The target is a HIT domain-containing protein from the Microgenomates group.

Target sequence: MKDCIFCKIVSGDISSYKVYEDKDFLSFLDIRPLTKGNCLVIPKKHYSWTYDVPSFGKYFEVAKKVGLAAQKTFKSDWICFLTLGLEVPHAHIRVIPRYKNDLHEAVINLNRIENFSEKQMINFAKKISQIIN

Starting binder sequence: DEKTILVLYGDIEIPPTINMKLFMANKKVYFKDSKGNDMMLFAFAYKAEGKIHFLVSVLKKDKETGEWEVISSAEKTIPLDQKEFEVTVPQ

Computed backbone of the complex, before any changes:
Amino acid sequence: MKDCIFCKIVSGDISSYKVYEDKDFLSFLDIRPLTKGNCLVIPKKHYSWTYDVPSFGKYFEVAKKVGLAAQKTFKSDWICFLTLGLEVPHAHIRVIPRYKNDLHEAVINLNRIENFSEKQMINFAKKISQIIN
Amino acid sequence: DEKTILVLYGDIEIPPTINMKLFMANKKVYFKDSKGNDMMLFAFAYKAEGKIHFLVSVLKKDKETGEWEVISSAEKTIPLDQKEFEVTVPQ
């Protein structure tokens, strides 16, 4: 879709902090991260919702792989997966490393956004991608 | 979009090819050292300031823990249009 921001990231028209790519899926750091290491996992083809993705199980296997790499990289306490998706009509899984003191408590606060420098984001992407295999 | 890197690590030559279609890319190449240890070359690249920045790491798998440890690295910056280049990673 020409007007989709995630399609533009897949094409390379918009820059992203990529952590994983295969034939069907792309993962990159969320530029409005809820926690350190917060990633998005998207299909390369445009599907509106996560349940529209034909290889639904394989889609979540990729999200798990990304989440475990982020957890190992940052020593997070657990991982949340979230598929709200109302703002951008392109399937995306939010992979959210959780920390006992991250101030999200039992409910993810979508308004609590962390701020990291470009150099930090590049380093986070490098560290996560190094571990994913 | 493809870049061919000749990585020199001691007597070992490893020529990963990295596709730089996106802002960032990486390539992993697994090999053995002369003692039979499991090794990995991790070539990480990103575009910034009209150039491509490469961060090349050599990792060794710890036989006791199974964890990968970075034992050496090198950095190089090249023009966007350069297709082939060489990086020496210290032993």

No experimental measurements are used here; all structures and effects on binding are computational predictions.

Carrying K21->P, N26->Q and E67->Q, the binder is predicted to be weaker than the starting design, which remains the reference. In that design, the binder's loop residue K21 rests against target S11, its N26 grazes target S129, and its E67 forms a salt bridge with target K72. The variant cannot be placed on the target with confidence, so its new contacts are unknown. Glutamine lacks the charge for a salt bridge and proline restricts a loop's backbone, but no one substitution can be blamed.

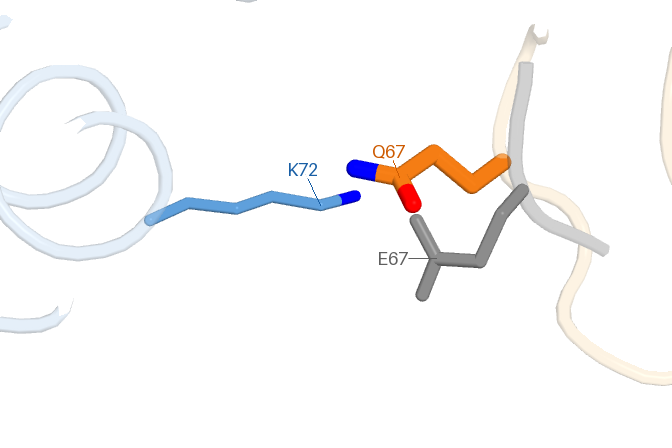
Binder E67->Q near target K72, with the variant laid onto the reference pose, the old side chain in gray, the new one in orange and target residues in blue. Only one of the repeated predictions is pictured each time, with dashes for its possible hydrogen bonds; only those that persist from model to model count as bonds in the text.

The model estimates that K21->V, E67->I and V70->F together diminish binding. Two charged binder residues become hydrophobic, and V70, a strand residue at the fringe of target Q130, becomes much bulkier. No reliable pose emerges. Isoleucine cannot pair with target K72, so the missing salt bridge is a suspect shared with the previous variant, though both also replace the binder's K21.

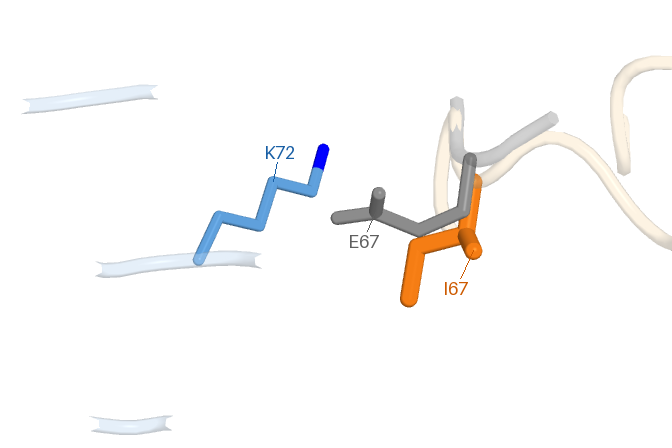
Binder E67->I near target K72, with the variant overlaid on the reference pose.

Next comes N26->I alone, and the predicted verdict is a loss. The binder's N26 lies on a strand and only brushes target S129, yet replacing it leaves the binding mode uncertain. A branched hydrocarbon may suit this polar spot less well than an amide, but so faint a contact does not explain the result.

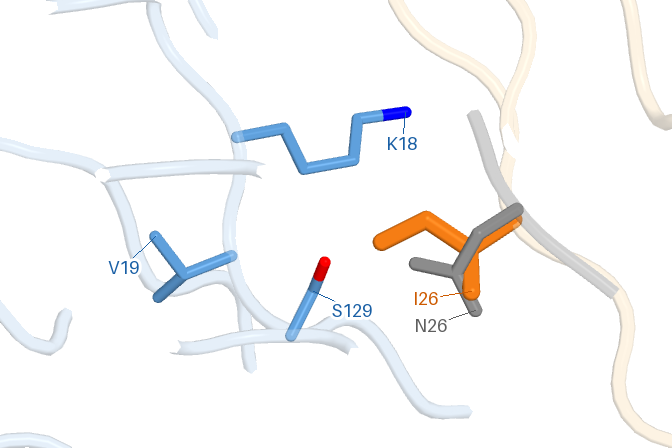
Binder N26->I with target K18, V19 and S129.

The variant carrying A25->L is expected to underperform the reference in binding the target. The binder's A25 makes only a glancing contact with target K18, and the leucine variant has no dependable placement. Perhaps there is little room for a larger side chain here: a light contact need not mean an empty pocket.

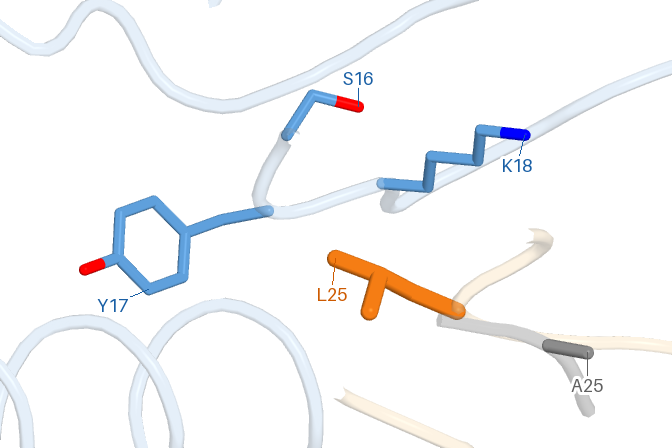
Binder A25->L with target S16, Y17 and K18.

When L55->M goes into the binder, predicted affinity falls. L55 extends from a binder strand to lie against K126, on a target helix. Methionine is similarly hydrophobic, more flexible, and offers no charge to the lysine's amino group. With the variant's pose unresolved, the cause of the decline remains open.

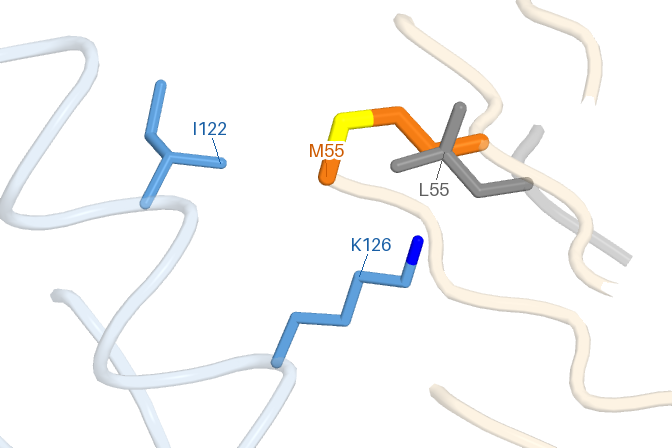
Binder L55->M with target I122 and K126.

Computed affinity after F23->L, F42->W and F44->Y is reduced. All three binder phenylalanines pack against the target in the reference: F23 against S15 and Y17, F42 against S129 and Q130, and F44 against A125 and K126. The variant removes one ring, enlarges another and adds a hydroxyl to the third, and it finds no convincing pose. Any of these could disturb a close fit.

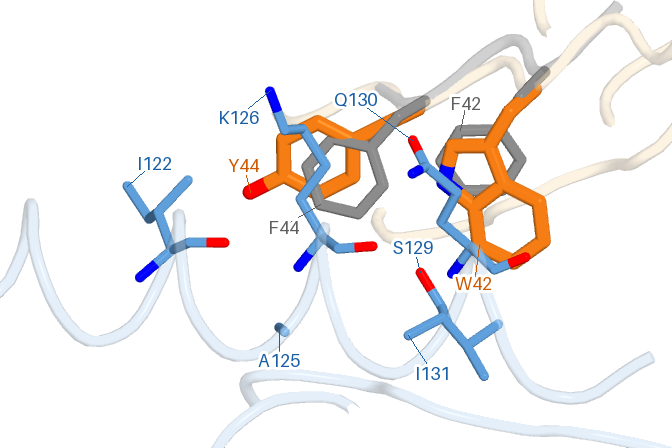
Binder F44->Y and F42->W, overlaid on the reference pose, with target I122, A125, K126, S129, Q130 and I131.

With A25->E, K28->Q and E67->K, the binder is probably weaker than the reference, according to the prediction. The binder's K28 donates hydrogen bonds to the backbone of target S129 and Q130, and a shorter, neutral glutamine may not reproduce them. Reversing the charge at binder position 67 would set a lysine opposite target K72, while the new glutamate enlarges position 25 beside target K18. These are inferences only, since the variant's position on the target is uncertain.

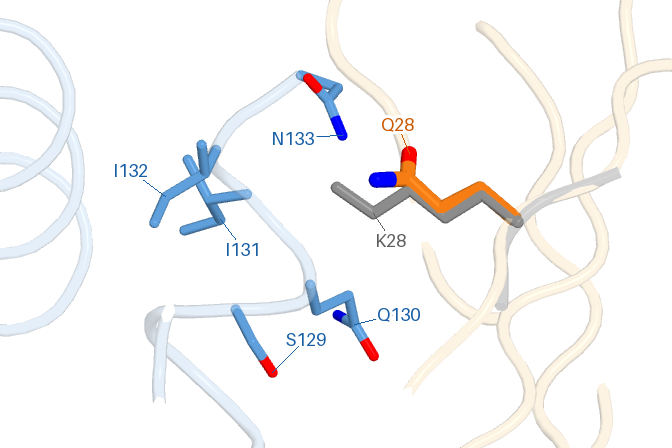
Binder K28->Q, overlaid on the reference pose, with target S129, Q130, I131, I132 and N133.

The calculation suggests that A25->I, N26->I and Y46->L weaken binding, and it yields no trustworthy pose. The binder loses the aromatic ring that covers target I122 and gains two branched side chains where it had light contacts with target K18 and S129. Because N26->I is already unfavorable alone, this result says little about Y46 itself.

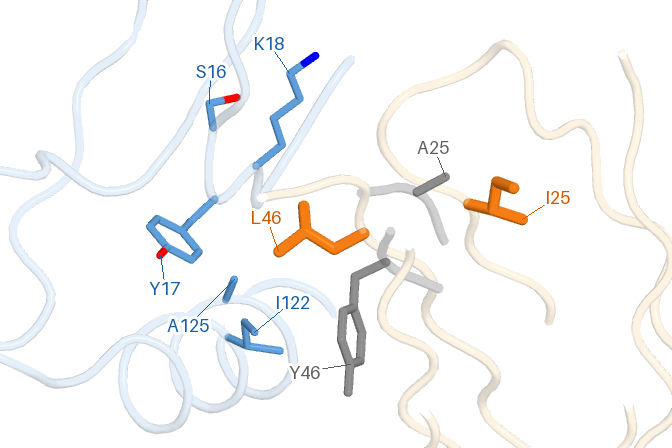
Binder Y46->L and A25->I with target S16, Y17, K18, I122 and A125.

For V70->M, the computed verdict is a loss. The binder's V70 scarcely reaches target Q130, and the longer methionine gives no well-defined complex. Valine favors strand structure, which might matter here, but the contacts offer no clear explanation.

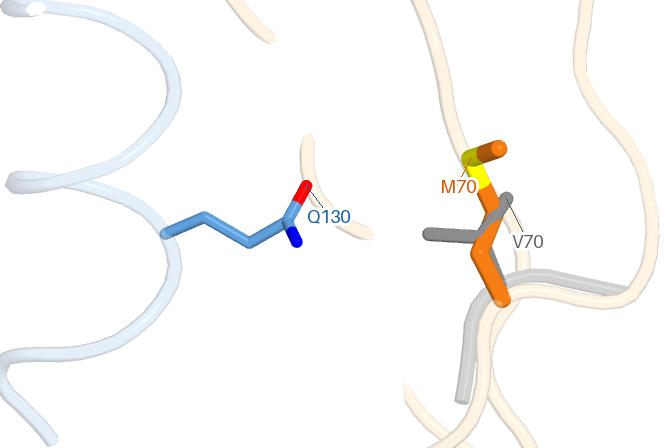
Binder V70->M near target Q130, with the variant overlaid on the reference pose.

The binder carrying M40->R is predicted to outperform the reference. M40, on a binder strand, only skims target Q130, whereas arginine hydrogen-bonds to the backbone of Q130 and to N133, the last residue of the target chain. A long, positive hydrogen-bond donor plausibly suits the exposed carbonyls where a helix ends. Elsewhere, binder S57 gains a hydrogen bond to target Q130, binder K28 loses its bond to that residue's backbone, and binder L22 shifts from target K18 to G12. This variant becomes the reference.

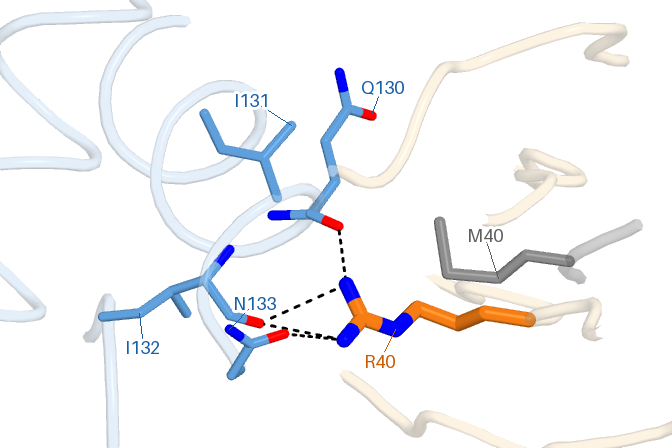
Binder M40->R with target Q130, I131, I132 and N133.

Putting R40->A, F44->M and Y46->F into the binder makes modelled affinity fall sharply. Alanine cannot supply the arginine's hydrogen bonds to target Q130 and N133. The binder also gives up the F44 ring, which lies on target I122 and K126, and the hydroxyl of Y46, beside target I122. No reliable pose remains, and the loss cannot be apportioned among the three substitutions.

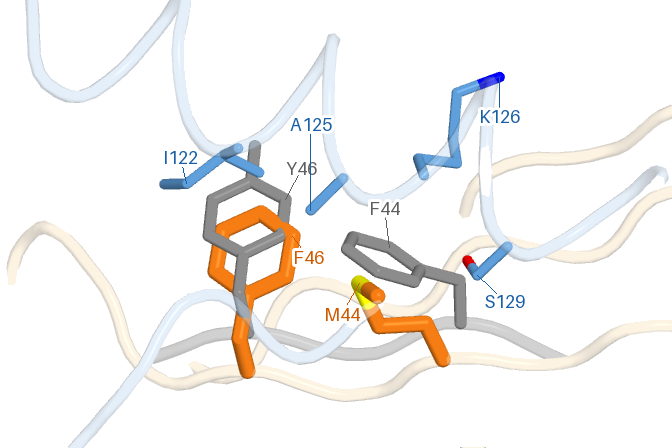
Binder F44->M and Y46->F, overlaid on the reference pose, with target I122, A125, K126 and S129.

Predicted affinity after F23->L alone is greatly reduced. The binder's F23 projects from a loop onto target S15, S16 and Y17, and with leucine the complex can no longer be modelled confidently. Hydrophobicity alone appears insufficient: a flat ring probably fits this target loop in a way that a branched side chain does not. The substitution may also account for part of the earlier loss when three phenylalanines changed together.

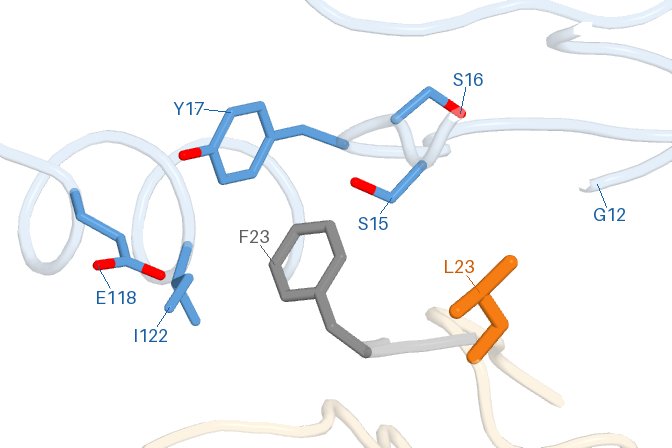
Binder F23->L with target G12, S15, S16, Y17, E118 and I122.

Carrying F42->Q, F44->M and W68->N, the binder is expected to be far weaker than the reference. Three aromatic side chains go at once: F42 against target S129 and Q130, F44 against target I122 and K126, and W68, which hydrogen-bonds to target N133. The variant's placement is uncertain. Smaller replacements probably cover the helix less well. Both variants containing F44->M fare very poorly, though neither isolates it.

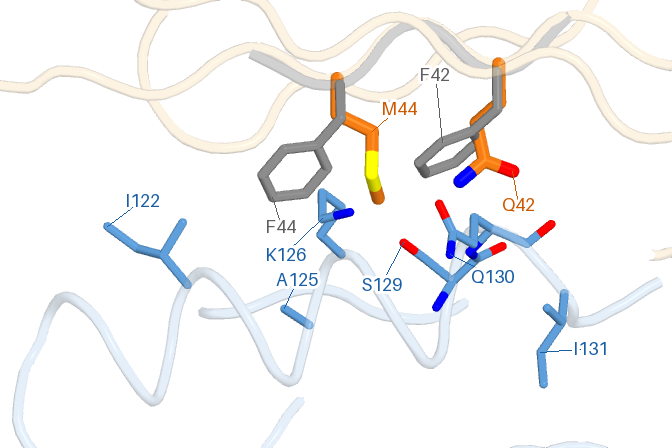
Binder F44->M and F42->Q, overlaid on the reference pose, with target I122, A125, K126, S129, Q130 and I131.

The model estimates that P15->M leaves binding essentially unchanged. Neither residue at this binder loop position makes a lasting contact with the target. Some packing shifts elsewhere: binder L22 and M24 pick up target K18 and binder L59 picks up Q130, while binder L22 leaves G12 and F44 leaves I122. The reference keeps its proline.

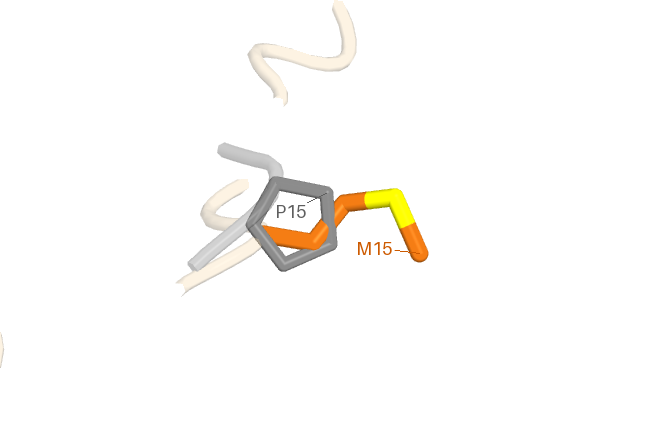
Binder P15->M, with no target residue close enough to be drawn.

For L55->D, the predicted verdict is a large gain. Aspartate keeps the leucine's packing against target K126 and adds a salt bridge to it, with no other contact changes. Lysine has both a hydrocarbon stem and a charged tip, and leucine can satisfy only the stem. Since methionine at this binder position is unfavorable, the benefit most likely comes from the complementary charge. D55 joins R40 in the new reference.

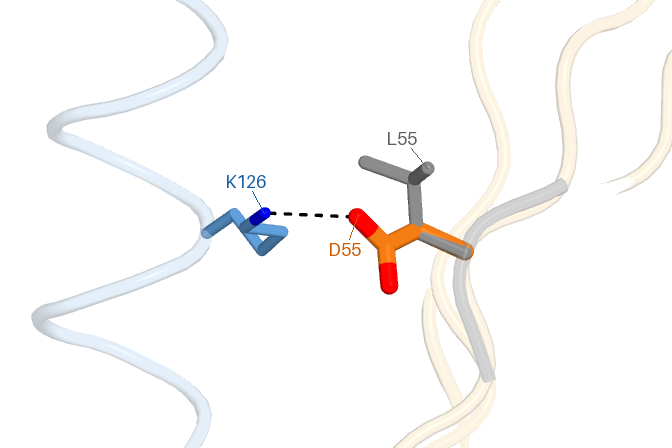
Binder L55->D with target K126.

The variant carrying E13->K, P15->M and L22->K is computed to bind better than the reference. Binder positions 13 and 15 have no steady target contact before or after. In the binder loop, L22 only grazes target G12 and K18, whereas K22 packs against G12 and hydrogen-bonds to the backbone of target V10. Neighboring binder F23 also gains packing against target S16. K22 is the likeliest contributor, particularly as P15->M was neutral alone, but it is not tested separately, and E13->K changes the binder's overall charge. All three are carried forward.

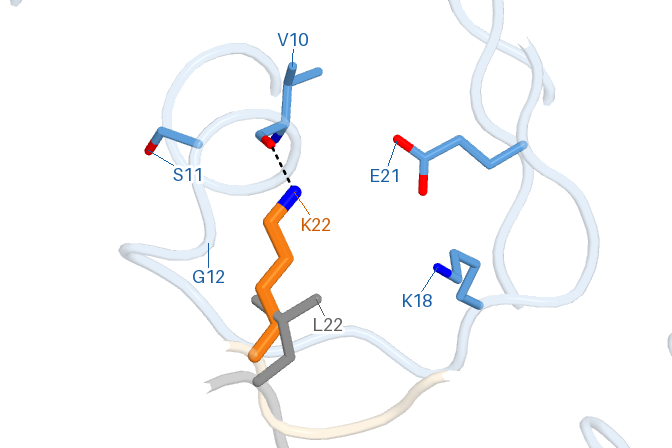
Binder L22->K with target V10, S11, G12, K18 and E21.

When L8->I, F23->H and R40->M go into the binder, predicted affinity holds about level. Binder position 8 stays clear of the target. H23 retains only target S15 from the phenylalanine's contacts with S15, S16, Y17 and I122, and M40 gives up the hydrogen bonds to target Q130, I132 and N133. Binder W68 also loses its bond to N133, and binder E67 its packing against K72. Meanwhile, binder K22 moves from target G12 to pack against V10 and E21, forming a salt bridge with E21. That pairing may offset the losses, and histidine does preserve a flat ring, but the contacts do not fully explain the tie. The reference stands.

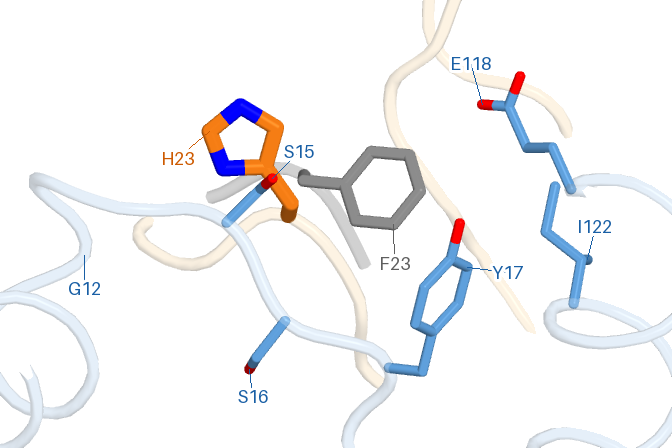
Binder F23->H with target G12, S15, S16, Y17, E118 and I122.

The best design overall carries E13->K, P15->M, L22->K, M40->R and L55->D. It is predicted to bind far better than the starting design, with a confidently modelled interface.

Final binder sequence: DEKTILVLYGDIKIMPTINMKKFMANKKVYFKDSKGNDMRLFAFAYKAEGKIHFDVSVLKKDKETGEWEVISSAEKTIPLDQKEFEVTVPQ

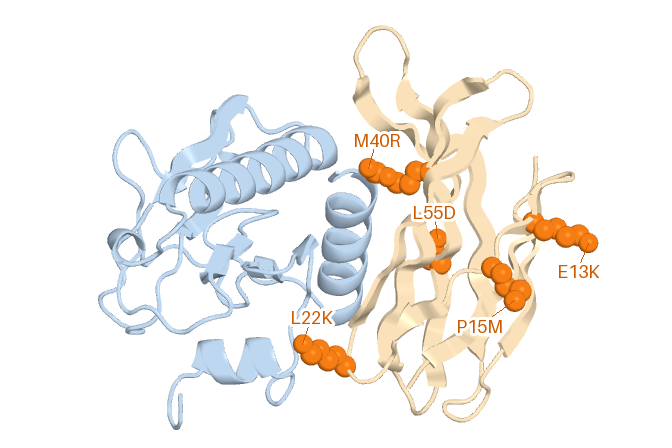
The final complex, with the target in pale blue, the binder in pale orange and the side chains that differ from the start as orange spheres.

Against this target, the predictions favor a hydrophobic, largely aromatic center bordered by charged partners. Binder F23 covers target S15 to Y17 and I122, binder M24 lies against target Y17, I122 and A125, and binder F42, F44 and Y46 line the target helix from I122 to Q130. The case for a ring is clearest at position 23. The other aromatics change only in combinations, and M24 is never varied.

Around that center, the strongest evidence is for an acid at binder position 55, facing target K126. The predictions also favor long, positive donors for the target's backbone carbonyls: K22 for V10, K28 for S129 and I132, and R40 for Q130 and I132. R40 also bonds to target N133, as does binder W68, although the arginine proves dispensable in one combination. Binder E67 pairs with target K72, and every variant replacing it fares worse, always alongside other substitutions.

The predictions argue against leucine at binder position 23, methionine at 55, and removing several aromatics together. They also discourage placing larger or more hydrophobic side chains at the lightly touching positions 25, 26 and 70. The modelled gains come with keeping the central packing and giving nearby charges and backbone carbonyls a matching partner.